The site on this peptidyl-prolyl cis-trans isomerase mixes nonpolar side chains with charged groups and exposed loop backbone. A binder has to cover the former without stranding the latter away from water or a hydrogen-bonding partner. The binder here is a nanobody, numbered sequentially along its chain, as is the target.

Target sequence: MTRWMAVLALAASVSVGQAQAQQAPQADPQNTLVLETTKGRILIALRTDLAPKHAERLKMLAREGYYNNVPFHRVIPGFMAQTGDGTRGDGTGGSKYPNLKAEFSKERFTRGVVGMARSMNPDSANSQFYIVYADAPHLNNDYTVVGRVIGGMDVADKLKPGEPVRDPDRITKMTVQSDGR

Starting nanobody: DVQLVESGGGLVQPGGSLRLSCAASGRISSDNAFGWFRQAPGKEREFVVAIQEGYIKKDAVSLEGRFTISRDNAKNTVYLQINSLRPEDTAVYYCASDPSPYAISVKDPLAYDYWGQGTLVTVSS

All structures, gains, losses and ties are computed estimates, not measurements. Each mutant is built from and compared with the reference, the best design so far. Mutations are always in the nanobody, in CDR3 unless noted.

## Mutant 1

The mutations are Y to R at position 55 (CDR2), I to V at 104 and V to P at 106. Y55 and V106 lie against target M120, Y55 also meets N121, and I104 sits among target F79, M80, Q82, A117, Y130 and L139. Together the mutations are predicted to destabilize the complex. R55 and P106 keep the old contacts, but V104 retains only F79, Y130 and L139 and loses a backbone hydrogen bond to target Y143. Looser packing may contribute, though no mutation is isolated.

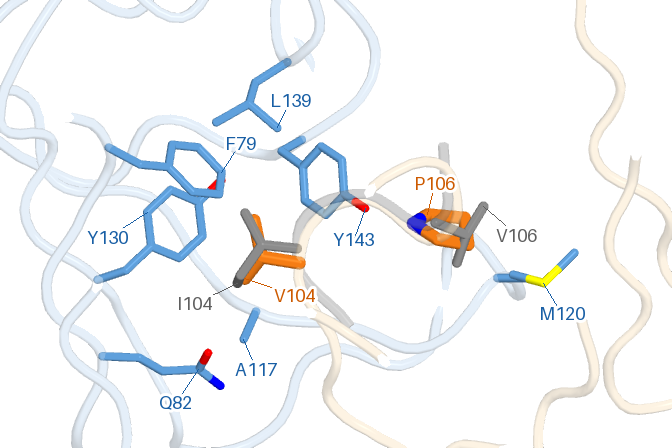
I to V at 104 and V to P at 106 near target F79, M120 and Y130, with old side chains gray, new ones orange and target residues blue. Here and below, any dashes link polar atoms that lie close in one sampled model; only those that persist from model to model count as bonds in the text.

## Mutant 2

Y to L at position 102 replaces a ring resting against target A117, R118 and Q128. The mutant is predicted to bind less tightly than the reference. L102 keeps these neighbors and adds S119, but its backbone bond to target Q82 disappears, as does the bond from nanobody S100 to target G91. The flat ring may hold the loop in place better than leucine does.

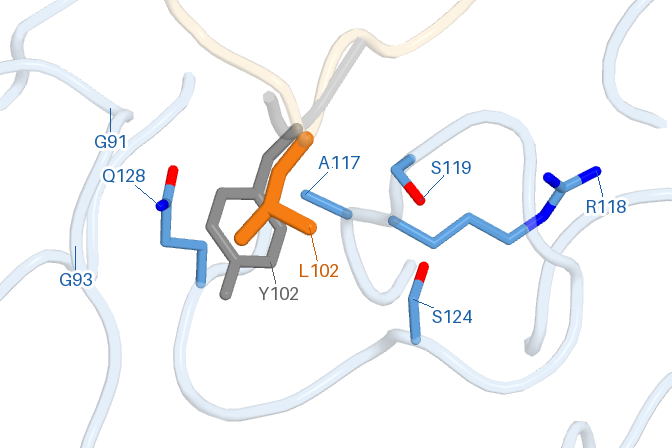
Y to L at 102, with target A117, R118 and Q128.

## Mutant 3

This mutant combines I to L at position 104, L to Y at 110 and D to K at 113. I104 fills its largely nonpolar pocket, L110 grazes target I76 and E163, and D113 lies near the like charge of E163. In the model, it is neither a stronger nor a weaker binder. L104 keeps target F79, M80 and Y130, Y110 only brushes E163, and K113 finds no lasting partner. Relief of repulsion may offset the reduced packing and the loss of nanobody A103's backbone bond to target R118.

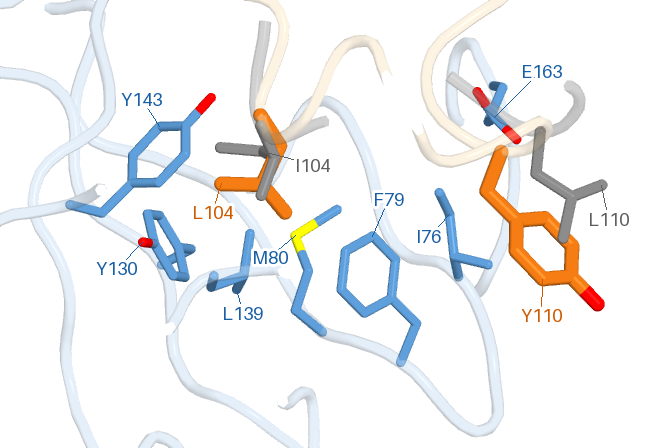
I to L at 104 and L to Y at 110, with target I76, F79, Y130 and E163.

## Mutant 4

S to G at position 105 removes a side chain that skims target H138, L139 and Y143. The mutation enhances predicted affinity, and this mutant becomes the reference. The G105 backbone hydrogen-bonds to Y143, while nanobody L110 settles against target I76 and D113 forms a salt bridge with target R74, although A103 loses its bond to R118. Glycine's small size and flexibility probably let the loop sit closer.

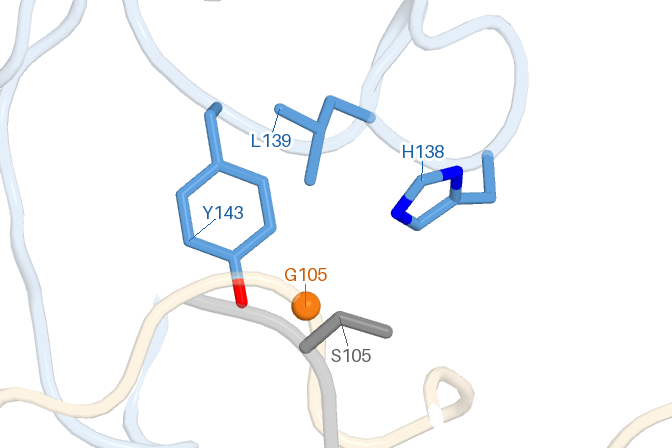
S to G at 105, with target H138, L139 and Y143.

## Mutant 5

The mutations are S to T at position 100 and A to I at 111. S100 hydrogen-bonds to the backbone of target G91, and the A111 backbone to target R74. The mutant is expected to bind more strongly, and both mutations are carried forward. R74 now has I111 against it and hydrogen-bonds to T100 and the Y102 backbone, while losing its salt bridge to D113. Arginine offers a nonpolar stem as well as a polar tip, and this arrangement plausibly uses both.

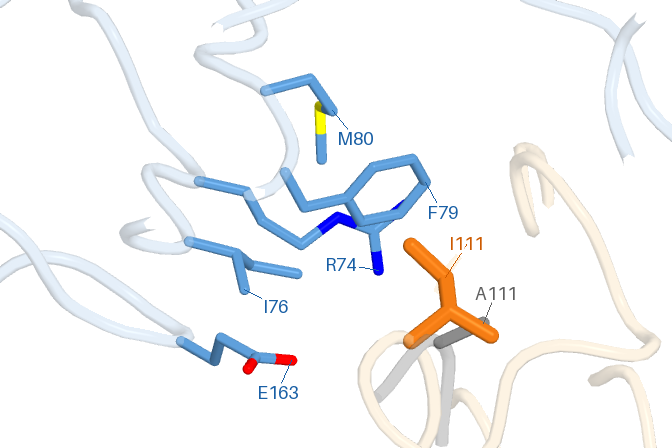
A to I at 111, with target R74, I76 and F79.

## Mutant 6

I to V at position 111 shortens the side chain lying against target R74. Computed affinity is much lower than that of the reference. V111 only grazes R74, F79 and E163, and the bonds from nanobody Y102 to R74 and from D108 to target H138 vanish. Isoleucine's extra carbon appears to provide reach that steadies the surrounding loop.

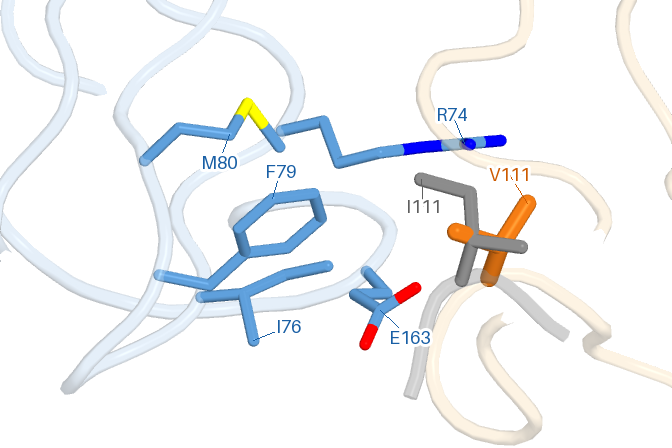
I to V at 111, with target R74, F79 and E163.

## Mutant 7

R to D at position 27 (CDR1) alters a residue with no lasting target contact, while I to T at 104 alters the one among target F79, Y130 and L139. The pair is predicted to destabilize the complex. D27 also stays clear of the target. T104 hydrogen-bonds to the target R118 backbone but loses F79, M80, Q82 and L139, and I111 leaves R74. The new polar bond probably fails to repay the lost packing, though the charge reversal may also matter.

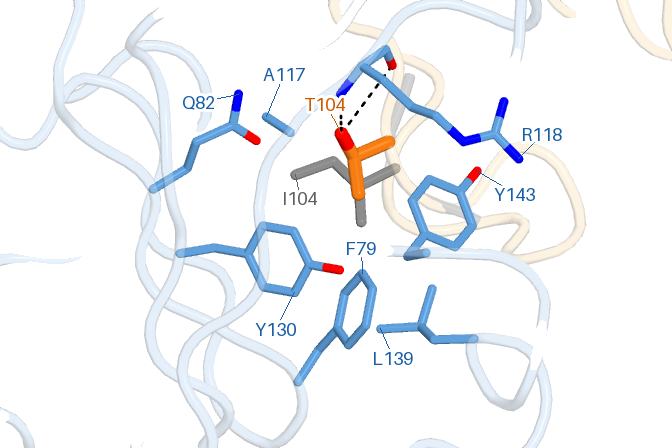
I to T at 104, with target F79, R118, Y130 and L139.

## Mutant 8

In CDR2, Q to E at position 52 and K to I at 57 accompany I to V at 104 in the pocket. Q52 contacts target S119 and M120, and K57 forms a salt bridge with target D142. The mutant is modelled to bind far less tightly. E52 keeps the old contacts, I57 trades the salt bridge for M120, and V104 loses target Q82 and A117. Removing the charge pair while adding an acid is a plausible cause, but the effects cannot be separated.

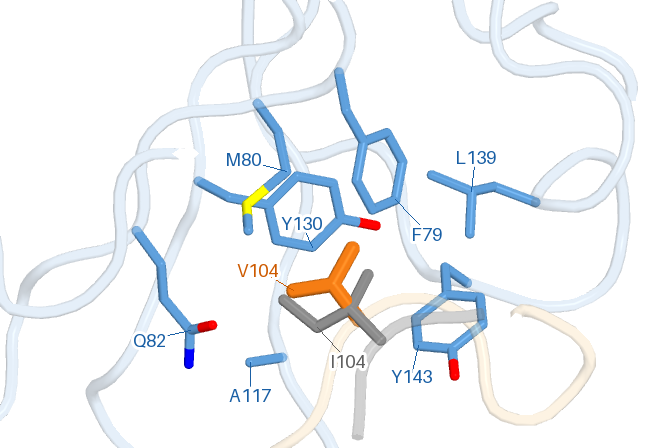
I to V at 104, with target F79, Q82, A117 and Y130.

## Mutant 9

The mutations are A to I at position 103, V to P at 106 and D to T at 113. The A103 backbone bonds to target Y143, V106 touches M120, and D113 presses against the acidic E163. This mutant is the stronger binder in the model and becomes the reference. I103 keeps the Y143 bond and restores the backbone bond to target R118, P106 stays on M120, and T113 only brushes E163. Nanobody T100 shifts from target R74 to G91. A stiffer loop and less repulsion could both contribute.

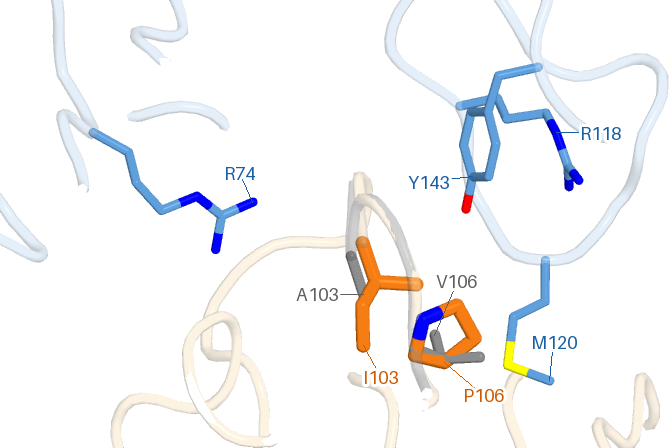
A to I at 103 and V to P at 106, with target R118, M120 and Y143.

## Mutant 10

D to A at position 108 removes a carboxylate that hydrogen-bonds to target H138. The mutation is neutral for predicted affinity, so the reference stands. A108 still touches H138, suggesting that the bond gains little over hydration of the two groups.

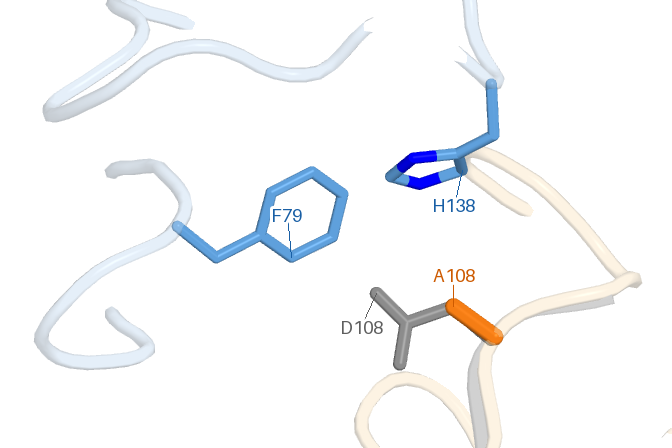
D to A at 108, with target F79 and H138.

## Mutant 11

I to Q at position 104 and P to R at 106 replace the pocket residue and a proline resting on target M120. The mutant is expected to bind much less strongly. R106 still meets M120, while Q104 hydrogen-bonds to target Q82 but loses F79 and A117. Nanobody bonds to target R74, Y143 and H138 also go. Burying an amide and releasing the proline's constraint may each be costly.

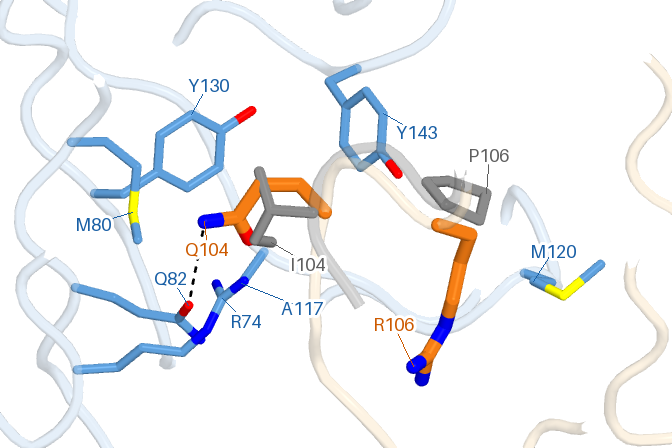
I to Q at 104 and P to R at 106, with target Q82, M120 and Y130.

## Mutant 12

The mutations are Y to V at position 55 (CDR2) and I to V at 104. Y55 spans target M120, N121 and P122, and I104 occupies the pocket. Computed affinity is about the same, and the reference is kept. V55 touches only M120, V104 retains target A117, Y130 and L139, and the Y102 backbone regains its bond to target Q82. Valine is thus tolerated at 104 here, so it need not explain the losses in mutants 1 and 8.

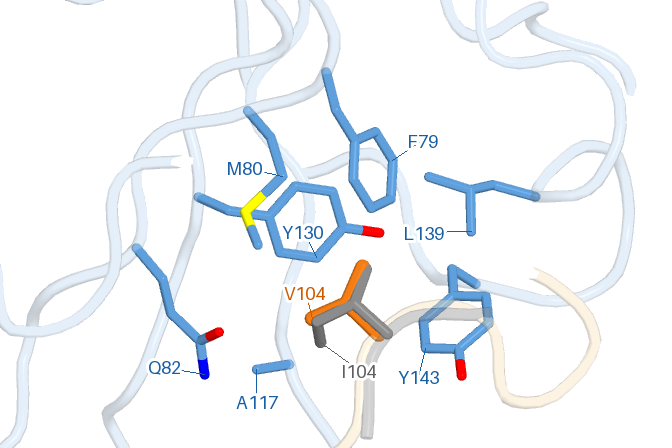
I to V at 104, with target A117, Y130 and L139.

## Mutant 13

G to P at position 105 replaces the glycine whose backbone bonds to target Y143. The mutation is predicted to destabilize the complex severely. P105 contacts target F79, H138, L139 and Y143, but the bond is gone, as are those from nanobody I103 to Y143 and Y102 to R74. Proline lacks an amide hydrogen and restricts the backbone, which probably outweighs the added contact.

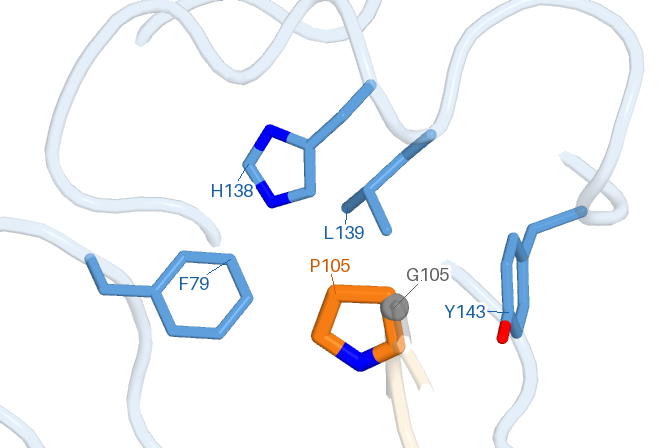
G to P at 105, with target F79, H138, L139 and Y143.

## Mutant 14

I to F at position 111 and Y to A at 112 change residues that lie against target R74 and graze E163, respectively. The mutant is predicted to bind far less tightly. Neither new residue holds a target contact, Y102 loses its bond to R74, and P106 moves from target M120 to H138. The ring may not fit beside R74, or Y112 may be needed to support the loop.

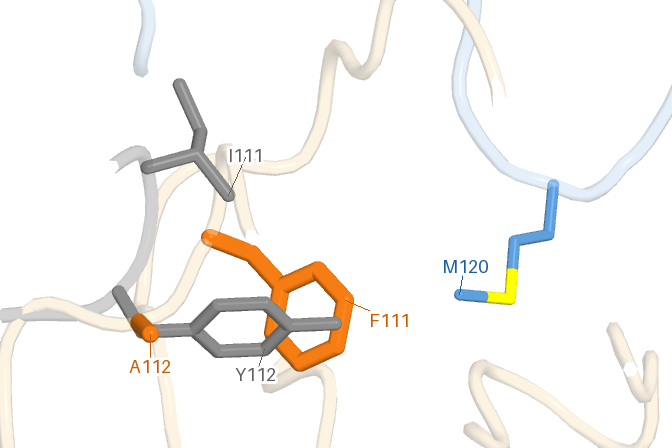
I to F at 111 and Y to A at 112, with target M120 and the old binder laid onto the new pose.

## Mutant 15

The mutations are T to A at position 100, I to A at 103 and G to D at 105. T100 touches target G91, the backbones of I103 and G105 bond to target Y143, and I103 also bonds to R118. In the model, this is much the weaker binder. A100 keeps G91 and D105 hydrogen-bonds to target H138, but the backbone bonds at 103 and 105 are lost and I111 leaves R74. A side chain at 105 may again hinder close approach, though it is not tested alone here.

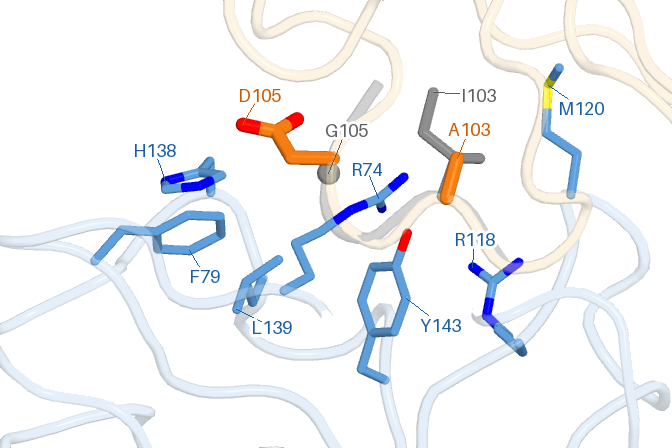
I to A at 103 and G to D at 105, with target R118, H138 and Y143.

## Mutant 16

Y to E at position 102 and I to L at 104 replace the ring against target A117, R118 and Q128 and the neighboring pocket residue. The pair sharply reduces predicted affinity. E102 keeps its contacts and adds a hydrogen bond to Q128, L104 exchanges target Q82 and L139 for M80 and Y143, and D108 loses its H138 bond. Since leucine at 104 is tolerated in mutant 3, putting a charge in place of the ring is the likelier cause.

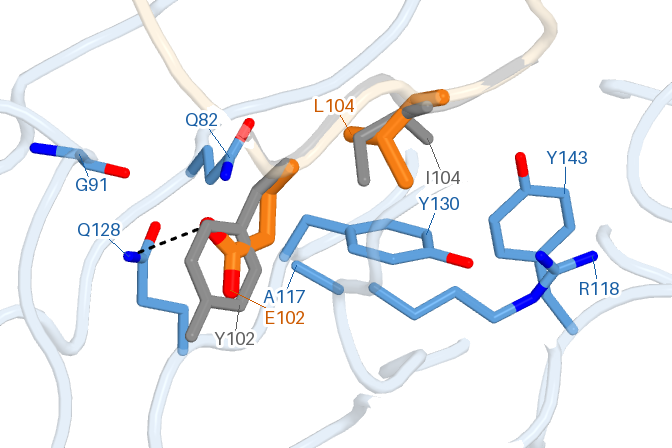
Y to E at 102 and I to L at 104, with target A117, R118, Q128 and Y130.

## Mutant 17

Both mutations lie in CDR2: I to V at position 51 and Q to V at 52. I51 grazes target M120, while Q52 contacts S119 and M120 and hydrogen-bonds to the M120 backbone. The mutant is expected to bind much less strongly. V51 still grazes M120, but V52 loses S119 and the hydrogen bond, and I103 loses its bond to target R118. Valine's inability to pair with exposed backbone probably loosens the hold on this loop.

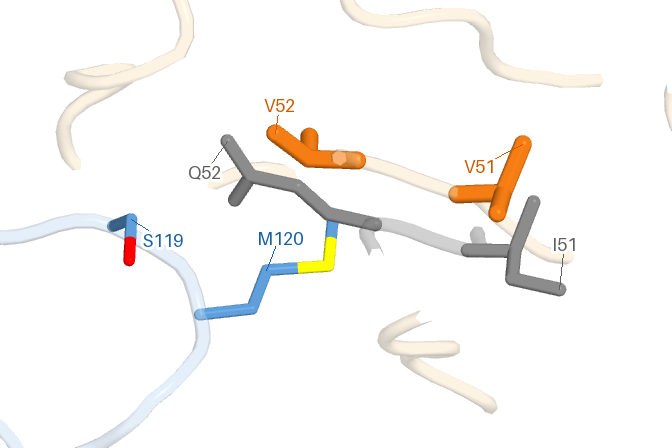
Q to V at 52 and I to V at 51, with target S119 and M120.

## What the predictions favor

The best design is mutant 9, which carries T100, I103, G105, P106, I111 and T113. It is predicted to bind far better than the start, with a confidently modelled interface.

Final nanobody: DVQLVESGGGLVQPGGSLRLSCAASGRISSDNAFGWFRQAPGKEREFVVAIQEGYIKKDAVSLEGRFTISRDNAKNTVYLQINSLRPEDTAVYYCASDPTPYIIGPKDPLIYTYWGQGTLVTVSS

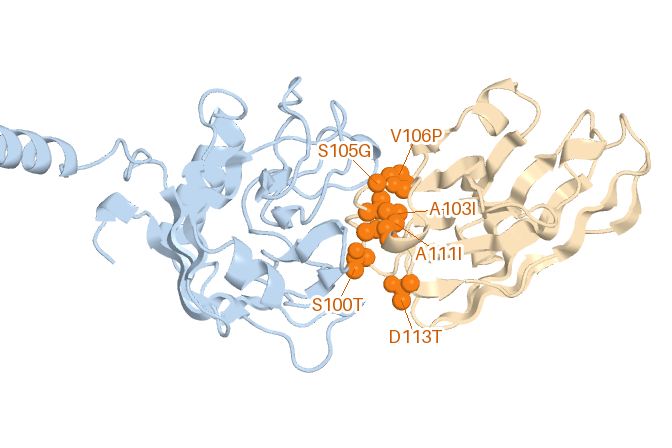
The whole final complex, with the target pale blue, the binder pale orange and side chains that differ from the start as orange spheres.

The predictions favor a CDR3 that lies close to the target, with backbone hydrogen bonds from nanobody positions 102, 103 and 105 to target R74, R118 and Y143. Single mutations give the firmest evidence, supporting tyrosine over leucine at 102, glycine over serine or proline at 105, and isoleucine over valine at 111, against R74. Position 104 suits an aliphatic side chain among target F79, A117, Y130 and L139, with isoleucine retained and valine or leucine sometimes tolerated.

T100, I103, P106 and the uncharged T113 are supported only in combination. The best design also keeps nanobody Q52 bonded to the target M120 backbone, and salt bridges from K57 to target D142 and from D98 to target R74. The acid at 108 and the ring at 55 appear dispensable.

The predictions argue against side chains at 105 and shortening at 111. Less directly, they disfavor polar residues at 104, an acid at 102, a bulky ring at 111, and nonpolar replacements at 52 or 57.